Binder variants against a Lactobacillaceae phospholipid-binding protein

The target is a phospholipid-binding protein from Lactobacillaceae.

Target sequence: MKITVKLNQGQLPKKYGKFGDAADFKGAYPLRSFPISIYEQPAQTVSFALTLIDPDSIPVAGFSWIHWTAANLPGDLTEIPENSSQKPPFSMIQGKNSTASPYIQEKDPLICQHYVGPTPPQGVHNYELRIYALDQKLALAPGFWMNELLHAMEGHILTHQKIILPYRG

Starting binder sequence: NRRVRRRFRKSKRLIREGDDYEGALVNIGMLAMLMEAAGYSREEIREALRELLEEAEAAPEQNRFTEGVKKLIRKLMDQFR

Co-folded model of the target and the binder:
């Protein structure tokens, strides 16, 4: 399995994070998810799951920042289109990101249960996108935490791929 | 308490610098929770939060970052009434 995301000069395009268009924000949060292309998934793939995290947030926040989690995407997808988090063109369930943490307590599900884009300080953060090809759909409710996704996937992962998406703050 | 003081100073710096929104939000929330766990009174927690609100209000640029920070601080102050 291979995944690709279009980069500009080796960087995730500015529109998907803190330098995006004002129309793509809710409050201080950029909400427009980037498109993802998927190739060569195992023939037995029933569903996809994904995680997007920022480990470079550890020195500032004390933990990796969860930007997006989703599950039960159709196993025959070749593309997750731009803005699929806010306007899904297929069935999927989405989990909580770190804005839902006890520290921030964001309650608006359009923010805390969707993609929230990069807002790093000066310098580059390396965002980790993982796509999992699964042999079944997962028994998860919308608004799951990432640990619930990781546990539900155990024994069902056919393959997975990680790519690094640099974003300059 | 040393940990509380360090977190408070870090929160003020992040608010003043205004370039790390995620870091600012988390450190402000962590300060409130750390103070509660360390046995500070609700009034003491609200006072610390008020000082952070003043820092955000005094920022030379008022933008979506400073508005988001002020919104969180006010929400936390209401929780510790």
């Amino acid at each position: 399995m291979k995944i690709t995301v279009k980069l500009n000069q080796g960087q995730l395009p500015k529109k998907y994070g803190k330098f995006g268009d004002a129309a793509d924000f809710k409050g201080a949060y950029p909400l427009r998810s980037f498109p993802i292309s998927i190739y060569e998934q195992p023939a037995q793939t029933v569903s996809f799951a994904l995680t997007l995290i920022d480990p470079d947030s550890i020195p500032v926040a004390g933990f990796s920042w969860i930007h997006w989690t989703a599950a039960n995407l159709p196993g025959d997808l070749t593309e997750i289109p731009e803005n699929s988090s806010q306007k899904p063109p297929f069935s999927m369930i989405q989990g909580k990101n770190s804005t839902a943490s006890p520290y921030i307590q964001e309650k608006d599900p359009l923010i805390c249960q969707h993609y929230v884009g990069p807002t790093p300080p000066q310098g580059v953060h390396n965002y980790e996108l993982r796509i999992y090809a699964l042999d079944q759909k997962l028994a998860l409710a919308p608004g799951f935490w990432m640990n619930e996704l990781l546990h539900a996937m155990e024994g069902h992962i056919l393959t997975h791929q990680k790519i690094i998406l640099p974003y300059r703050g | 308490n040393r940990r509380v003081r360090r977190r408070f100073r870090k929160s003020k710096r992040l608010i003043r610098e205004g370039d790390d929104y995620e870091g600012a939000l988390v450190n402000i929330g962590m300060l409130a929770m750390l103070m509660e766990a360390a046995g500070y009174s609700r009034e003491e927690i609200r006072e610390a939060l008020r000082e952070l609100l003043e820092e955000a209000e005094a920022a030379p640029e008022q933008n979506r970052f400073t508005e988001g920070v002020k919104k969180l601080i006010r929400k936390l102050m209401d929780q510790f009434r």

All structures and binding outcomes here are computed predictions, and none comes from an experiment.

Problem: What happens when the binder's Asp78, in helix 4, is changed to Glu?

Solution: Predicted binding is essentially unchanged, so the starting sequence remains the working design. Neither acidic side chain keeps a contact with the target. Elsewhere, binder Lys10 loses its hydrogen bond to the backbone of target Val60, at no apparent cost.

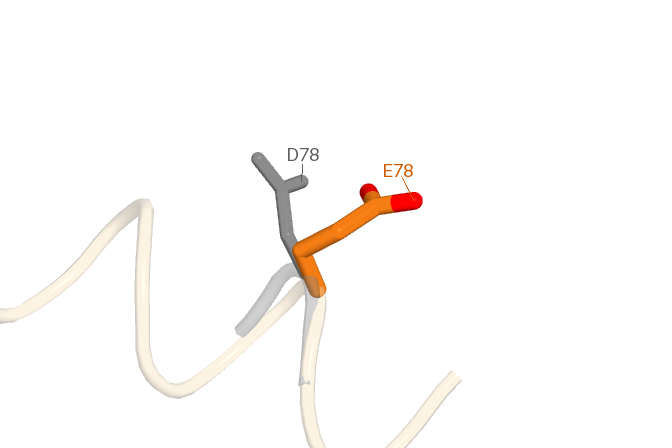
Asp78 to Glu, with the old side chain gray and the new one orange; target residues, blue in close-ups, are too distant to appear here. Here and below, any dashes link polar atoms that lie close in one sampled model; a bond that most other predictions lack is treated as absent in the text.

Problem: How does the binder respond to Met33 to Arg, in helix 2?

Solution: The edit is predicted to boost binding and is carried forward. Met lies against target Pro102 and Tyr103, whereas Arg touches only Tyr103. These contacts do not explain the gain.

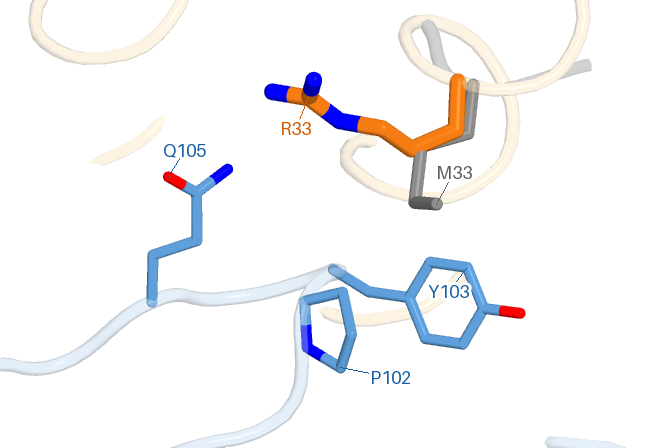
Met33 to Arg, beside target Pro102, Tyr103 and Gln105.

Problem: What follows from Lys75 to Thr and Gln79 to Tyr, both in helix 4?

Solution: Together they are predicted to diminish binding greatly, and both are dropped. Lys75 hydrogen-bonds to the backbone of target Ile104 and Gln105, and Gln79 to Gln105. The variant cannot be placed reliably on the target. Losing those bonds is a plausible cause, though neither edit can be singled out.

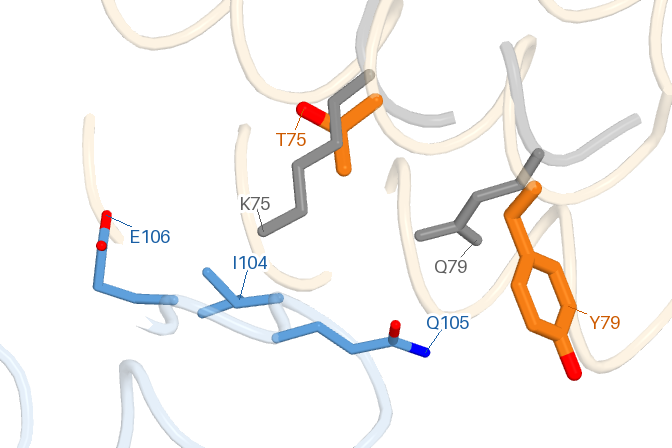
Lys75 to Thr and Gln79 to Tyr, near target Ile104, Gln105 and Glu106.

Problem: What does Gly29 to Leu do in helix 2?

Solution: It is predicted to diminish binding sharply, so Gly stays. Gly only grazes target Tyr103, and with Leu no dependable bound arrangement emerges. There may be too little room for a bulky side chain.

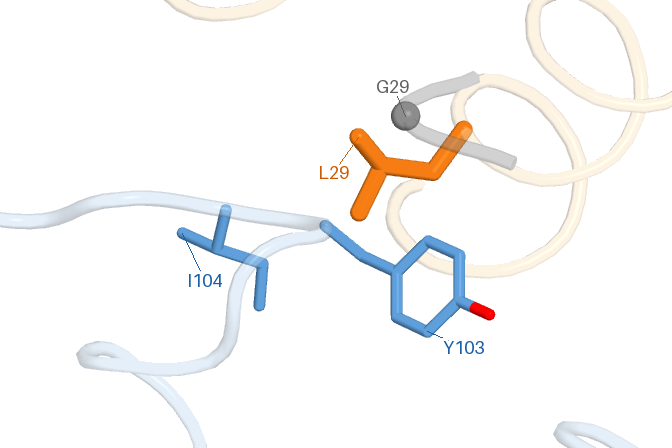
Gly29 to Leu, beside target Tyr103 and Ile104.

Problem: How does Leu72 to Phe, in helix 4, fare?

Solution: This step is predicted to boost binding greatly, and Phe72 joins the working design. Both side chains rest against target Ile104, but the broad ring may cover that hydrophobic residue better. Binder Glu22 also gains a hydrogen bond to target Trp65.

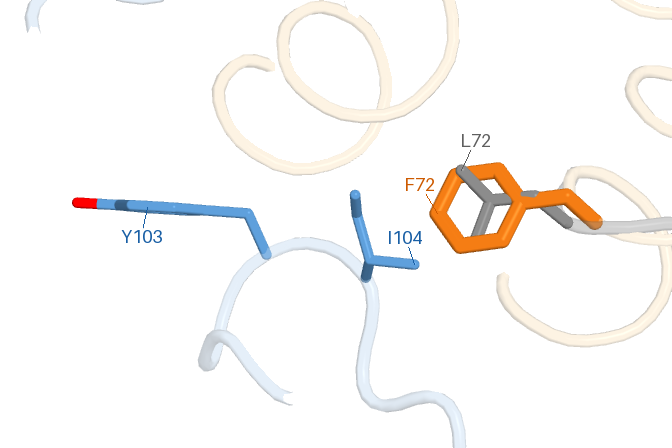
Leu72 to Phe, with target Tyr103 and Ile104.

Problem: What if Val26 to Trp, in helix 2, accompanies Phe72 to Met?

Solution: The pair is predicted to diminish binding and is set aside. Trp keeps Val's contacts with target Ala61, Phe63, Trp65 and Tyr103 and adds a hydrogen bond to the Ala61 backbone. Met72 still meets target Ile104, but binder Glu22 loses its bond to Trp65. Either extra bulk at 26 or the missing ring at 72 could be responsible.

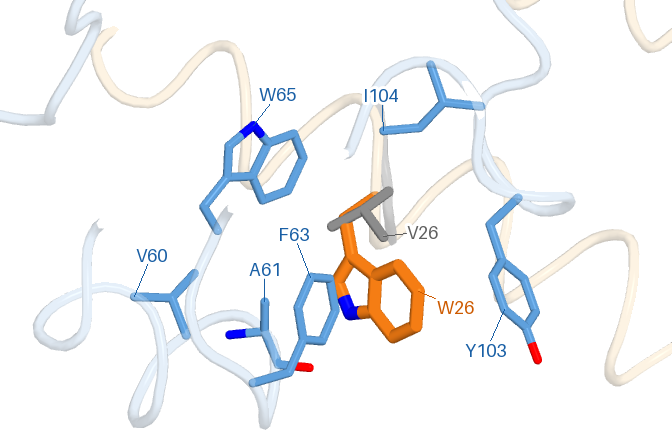
Val26 to Trp, among target Ala61, Phe63, Trp65 and Tyr103.

Problem: What comes of Asp19 to Pro, in the loop before helix 2, with Met30 to Gln in that helix?

Solution: These edits are predicted to diminish binding, and neither is kept. Asp19 sits against target Pro121, which the new Pro only brushes. Gln30 retains target Tyr103 and hydrogen-bonds to the Ala61 backbone, but gives up Met's contact with Phe63. Poorer packing at either site may outweigh the new bond.

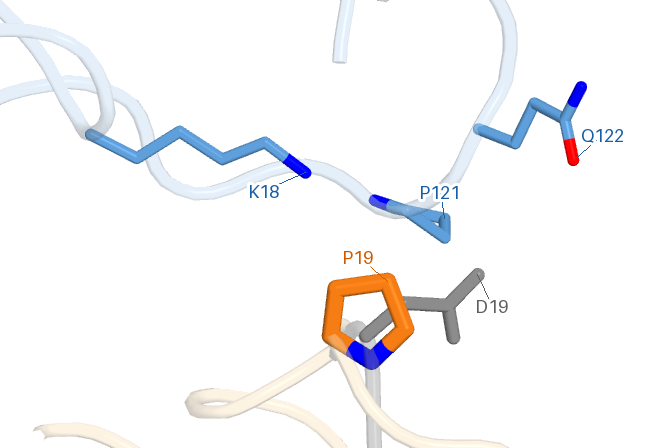
Asp19 to Pro, near target Lys18, Pro121 and Gln122.

Problem: How do Asp19 to Gln and Lys75 to Arg act together?

Solution: They are predicted to diminish binding, so the working design stands. Gln preserves the contact with target Pro121 but removes a negative charge. Arg stays positive, while the hydrogen bond from position 75 moves from the backbone of target Gln105 to that of Ile104. The two effects cannot be separated.

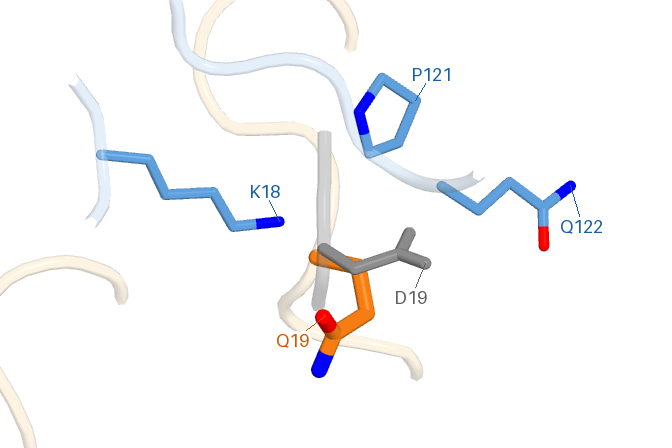
Asp19 to Gln, near target Lys18, Pro121 and Gln122.

Problem: What does Asp19 to Ile do on its own?

Solution: Ile is predicted to diminish binding severely, and Asp is retained. Both touch target Pro121, but with Ile, binder Val26 trades target Ala61 and Tyr103 for Ile104, and binder Asn27 loses its hydrogen bond to the target's Val60 backbone. This suggests that Asp in the loop helps seat helix 2.

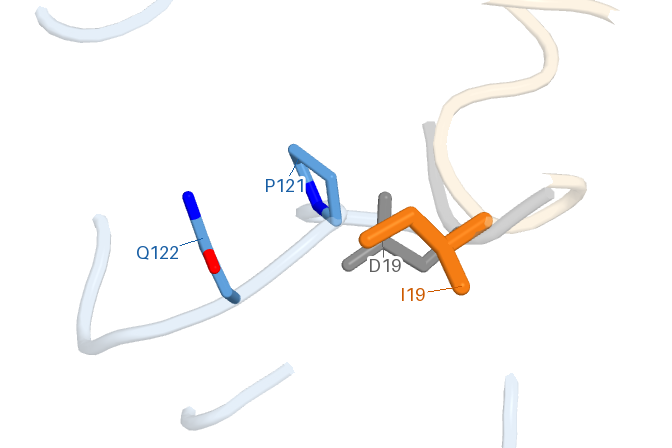
Asp19 to Ile, beside target Pro121 and Gln122.

Problem: What is the effect of Phe65 to Leu with Phe72 to Tyr, both in helix 4?

Solution: The combination is predicted to diminish binding greatly and is discarded. Leu65 reaches target Lys18 and Ala28, where Phe had no lasting contact. Tyr72 stays against target Ile104 and hydrogen-bonds to the Tyr103 backbone. The added contacts leave the loss unexplained, although burying a hydroxyl can be costly.

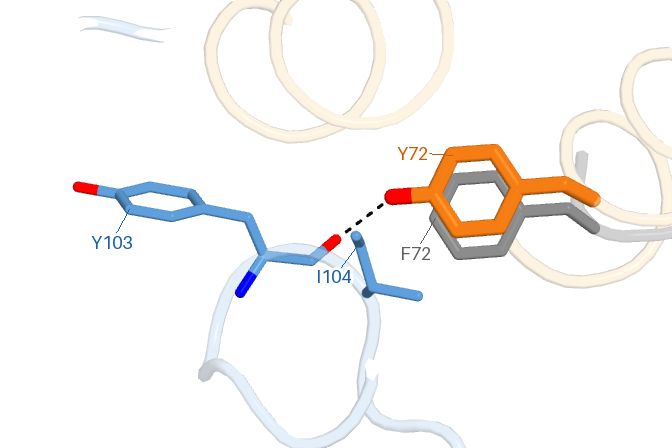
Phe72 to Tyr, with target Tyr103 and Ile104.

Problem: What happens when the loop edit Asp20 to His is paired with Val26 to Trp?

Solution: This step is predicted to diminish binding steeply, so neither edit stays. His adds target Val60 to Asp's contact with Pro121, and Trp touches the same residues as Val. Binder Glu22 again loses its hydrogen bond to target Trp65. Both Trp26 variants fall behind, hinting at crowding, but each carries a second edit.

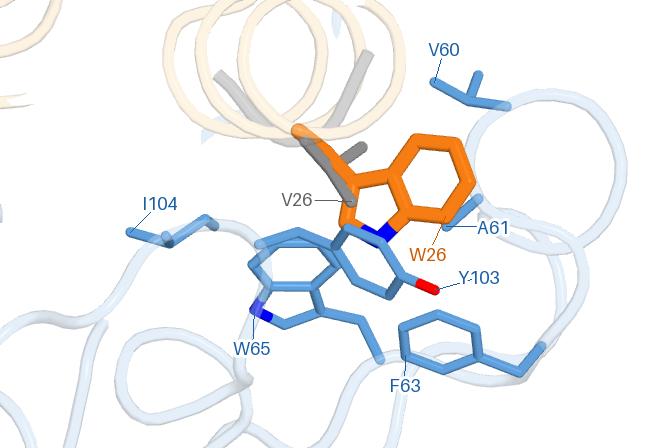
Val26 to Trp, with target Val60, Ala61, Phe63, Trp65 and Tyr103.

Problem: How does the binder fare with Arg7 to Lys, in helix 1, and Arg33 to Met?

Solution: The two are predicted to boost binding, and both enter the working design. Position 7 has no persistent target contact either way. Met33 regains target Pro102 alongside Tyr103, and binder Phe65 now meets target Lys18, Phe25 and Thr119. Neither edit can take sole credit, and since Arg33 was favored earlier, the preference there may depend on the surrounding sequence.

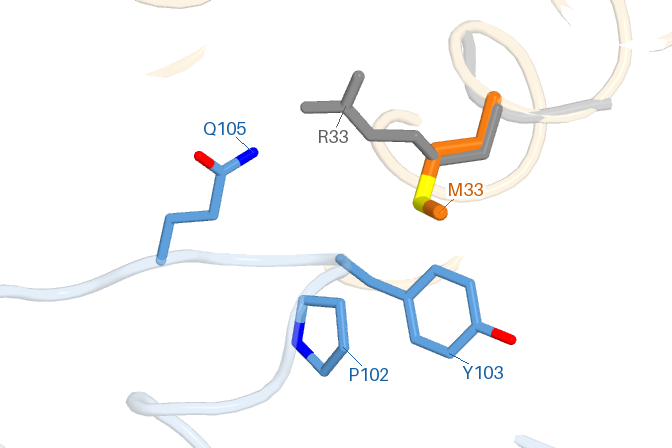
Arg33 to Met, beside target Pro102, Tyr103 and Gln105.

Problem: What follows from Tyr21 to Leu, in helix 2?

Solution: The edit is predicted to diminish binding sharply and is rejected. Leu still touches target Ala28 and Tyr29, but binder Arg64 loses target Ala28, and binder Phe65 loses target Lys18 and Phe25. The larger aromatic side chain may hold this whole patch together.

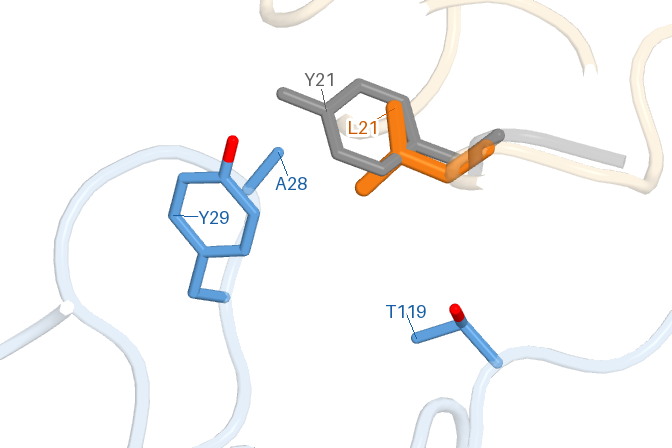
Tyr21 to Leu, near target Ala28, Tyr29 and Thr119.

Problem: What does Asp20 to Phe do in the loop?

Solution: Predicted binding stays about level, and Asp remains. Phe extends the contact from target Pro121 to Val60, Pro120 and His125, so touching more of the target brings no evident benefit here.

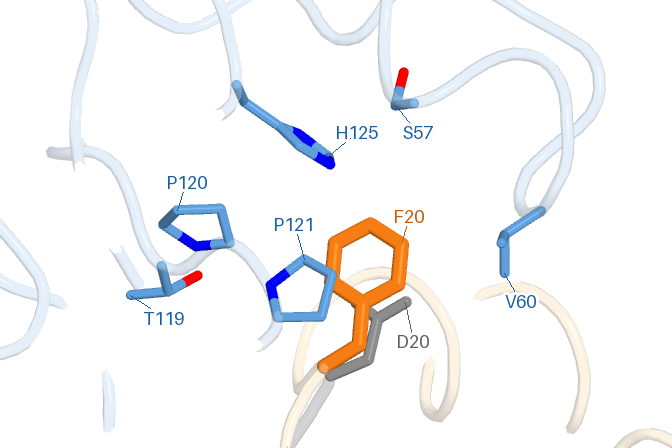
Asp20 to Phe, among target Val60, Pro120, Pro121 and His125.

Problem: How does Ala48 to Thr, in helix 3, affect the design?

Solution: It is predicted to leave binding much as it is and is not adopted. That fits a position where neither side chain steadily engages the target.

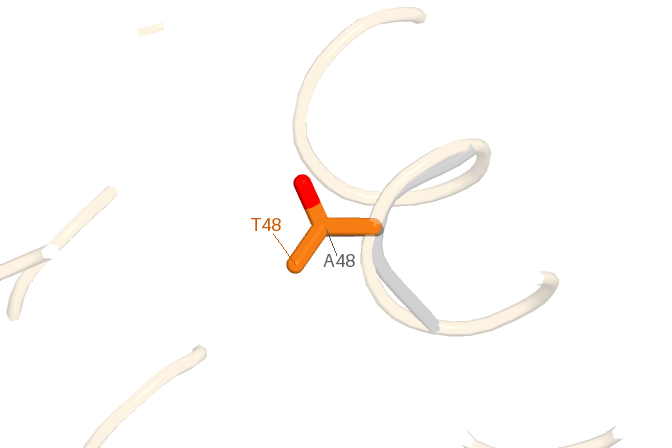
Ala48 to Thr, with no target residue near enough to draw.

Problem: What comes of Glu22 to Leu, in helix 2, with Arg64 to Trp, in helix 4?

Solution: The pair is predicted to diminish binding greatly and is dropped. Leu removes a negative charge near target Asp54 and touches Tyr29 as well as Trp65, but forfeits Glu's hydrogen bond to Thr119. Of Arg64's target partners, Ala22, Phe25 and Ala28, Trp keeps only Ala28, and neighboring binder Phe65 loses packing too. These losses may outweigh any relief of charge repulsion.

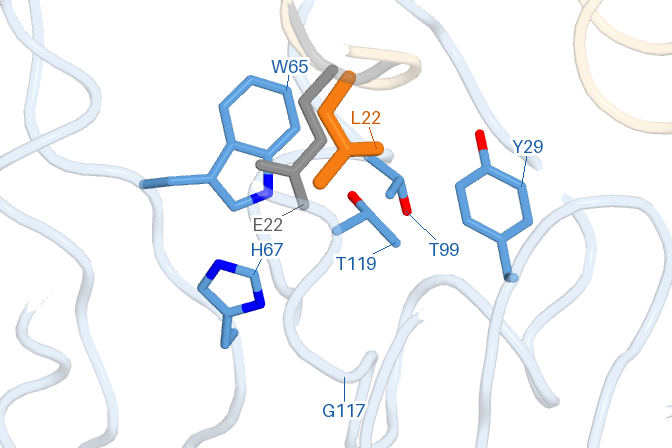
Glu22 to Leu, among target Tyr29, Trp65, His67 and Thr119.

Problem: What happens with Arg64 to Met alone?

Solution: Met is predicted to diminish binding, so Arg stays. The contact with target Phe25 survives, but those with Ala22 and Ala28 go. Arg's longer reach probably helps it span this patch.

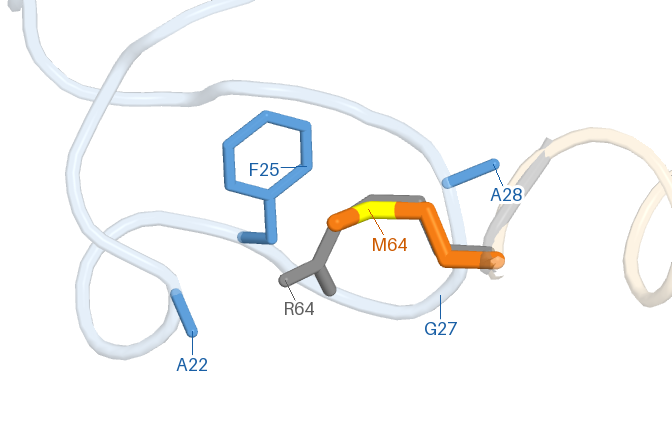
Arg64 to Met, beside target Ala22, Phe25, Gly27 and Ala28.

The best design of the series carries Arg7 to Lys and Leu72 to Phe, and is predicted to bind far better than the start.

Final sequence: NRRVRRKFRKSKRLIREGDDYEGALVNIGMLAMLMEAAGYSREEIREALRELLEEAEAAPEQNRFTEGVKKFIRKLMDQFR

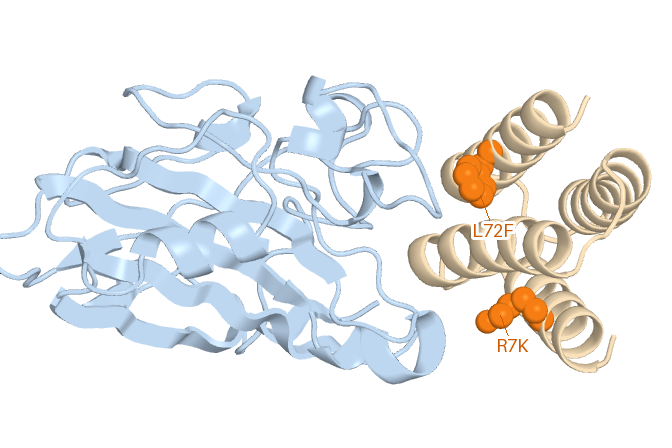
The final complex, with the target pale blue, the binder pale orange and side chains that differ from the start as orange spheres.

The predictions favor a hydrophobic center built from binder helices 2 and 4. Phe72, the largest gain from a single edit, joins Leu25 against target Ile104. Compact Val26 fits among target Ala61, Phe63, Trp65 and Tyr103, while binder Met30 and a long side chain at 33 lie against Tyr103. On the patch around target Phe25, Ala28 and Tyr29, they favor aromatic Tyr21 and long Arg64, with Phe65 alongside.

Polar binder residues complete the modelled interface. Lys10 and Asn27 bond to the backbone of target Val60, Glu22 to target Thr119, and Lys75 and Gln79 to the target loop around Gln105, while Asp is preferred at binder position 19. The predictions argue against bulk at 29, Ile at 19, Leu at 21 and Met at 64. Less certainly, because the edits come in pairs, they disfavor Trp26, Met or Tyr at 72, and replacing Glu22, Met30, Lys75 or Gln79.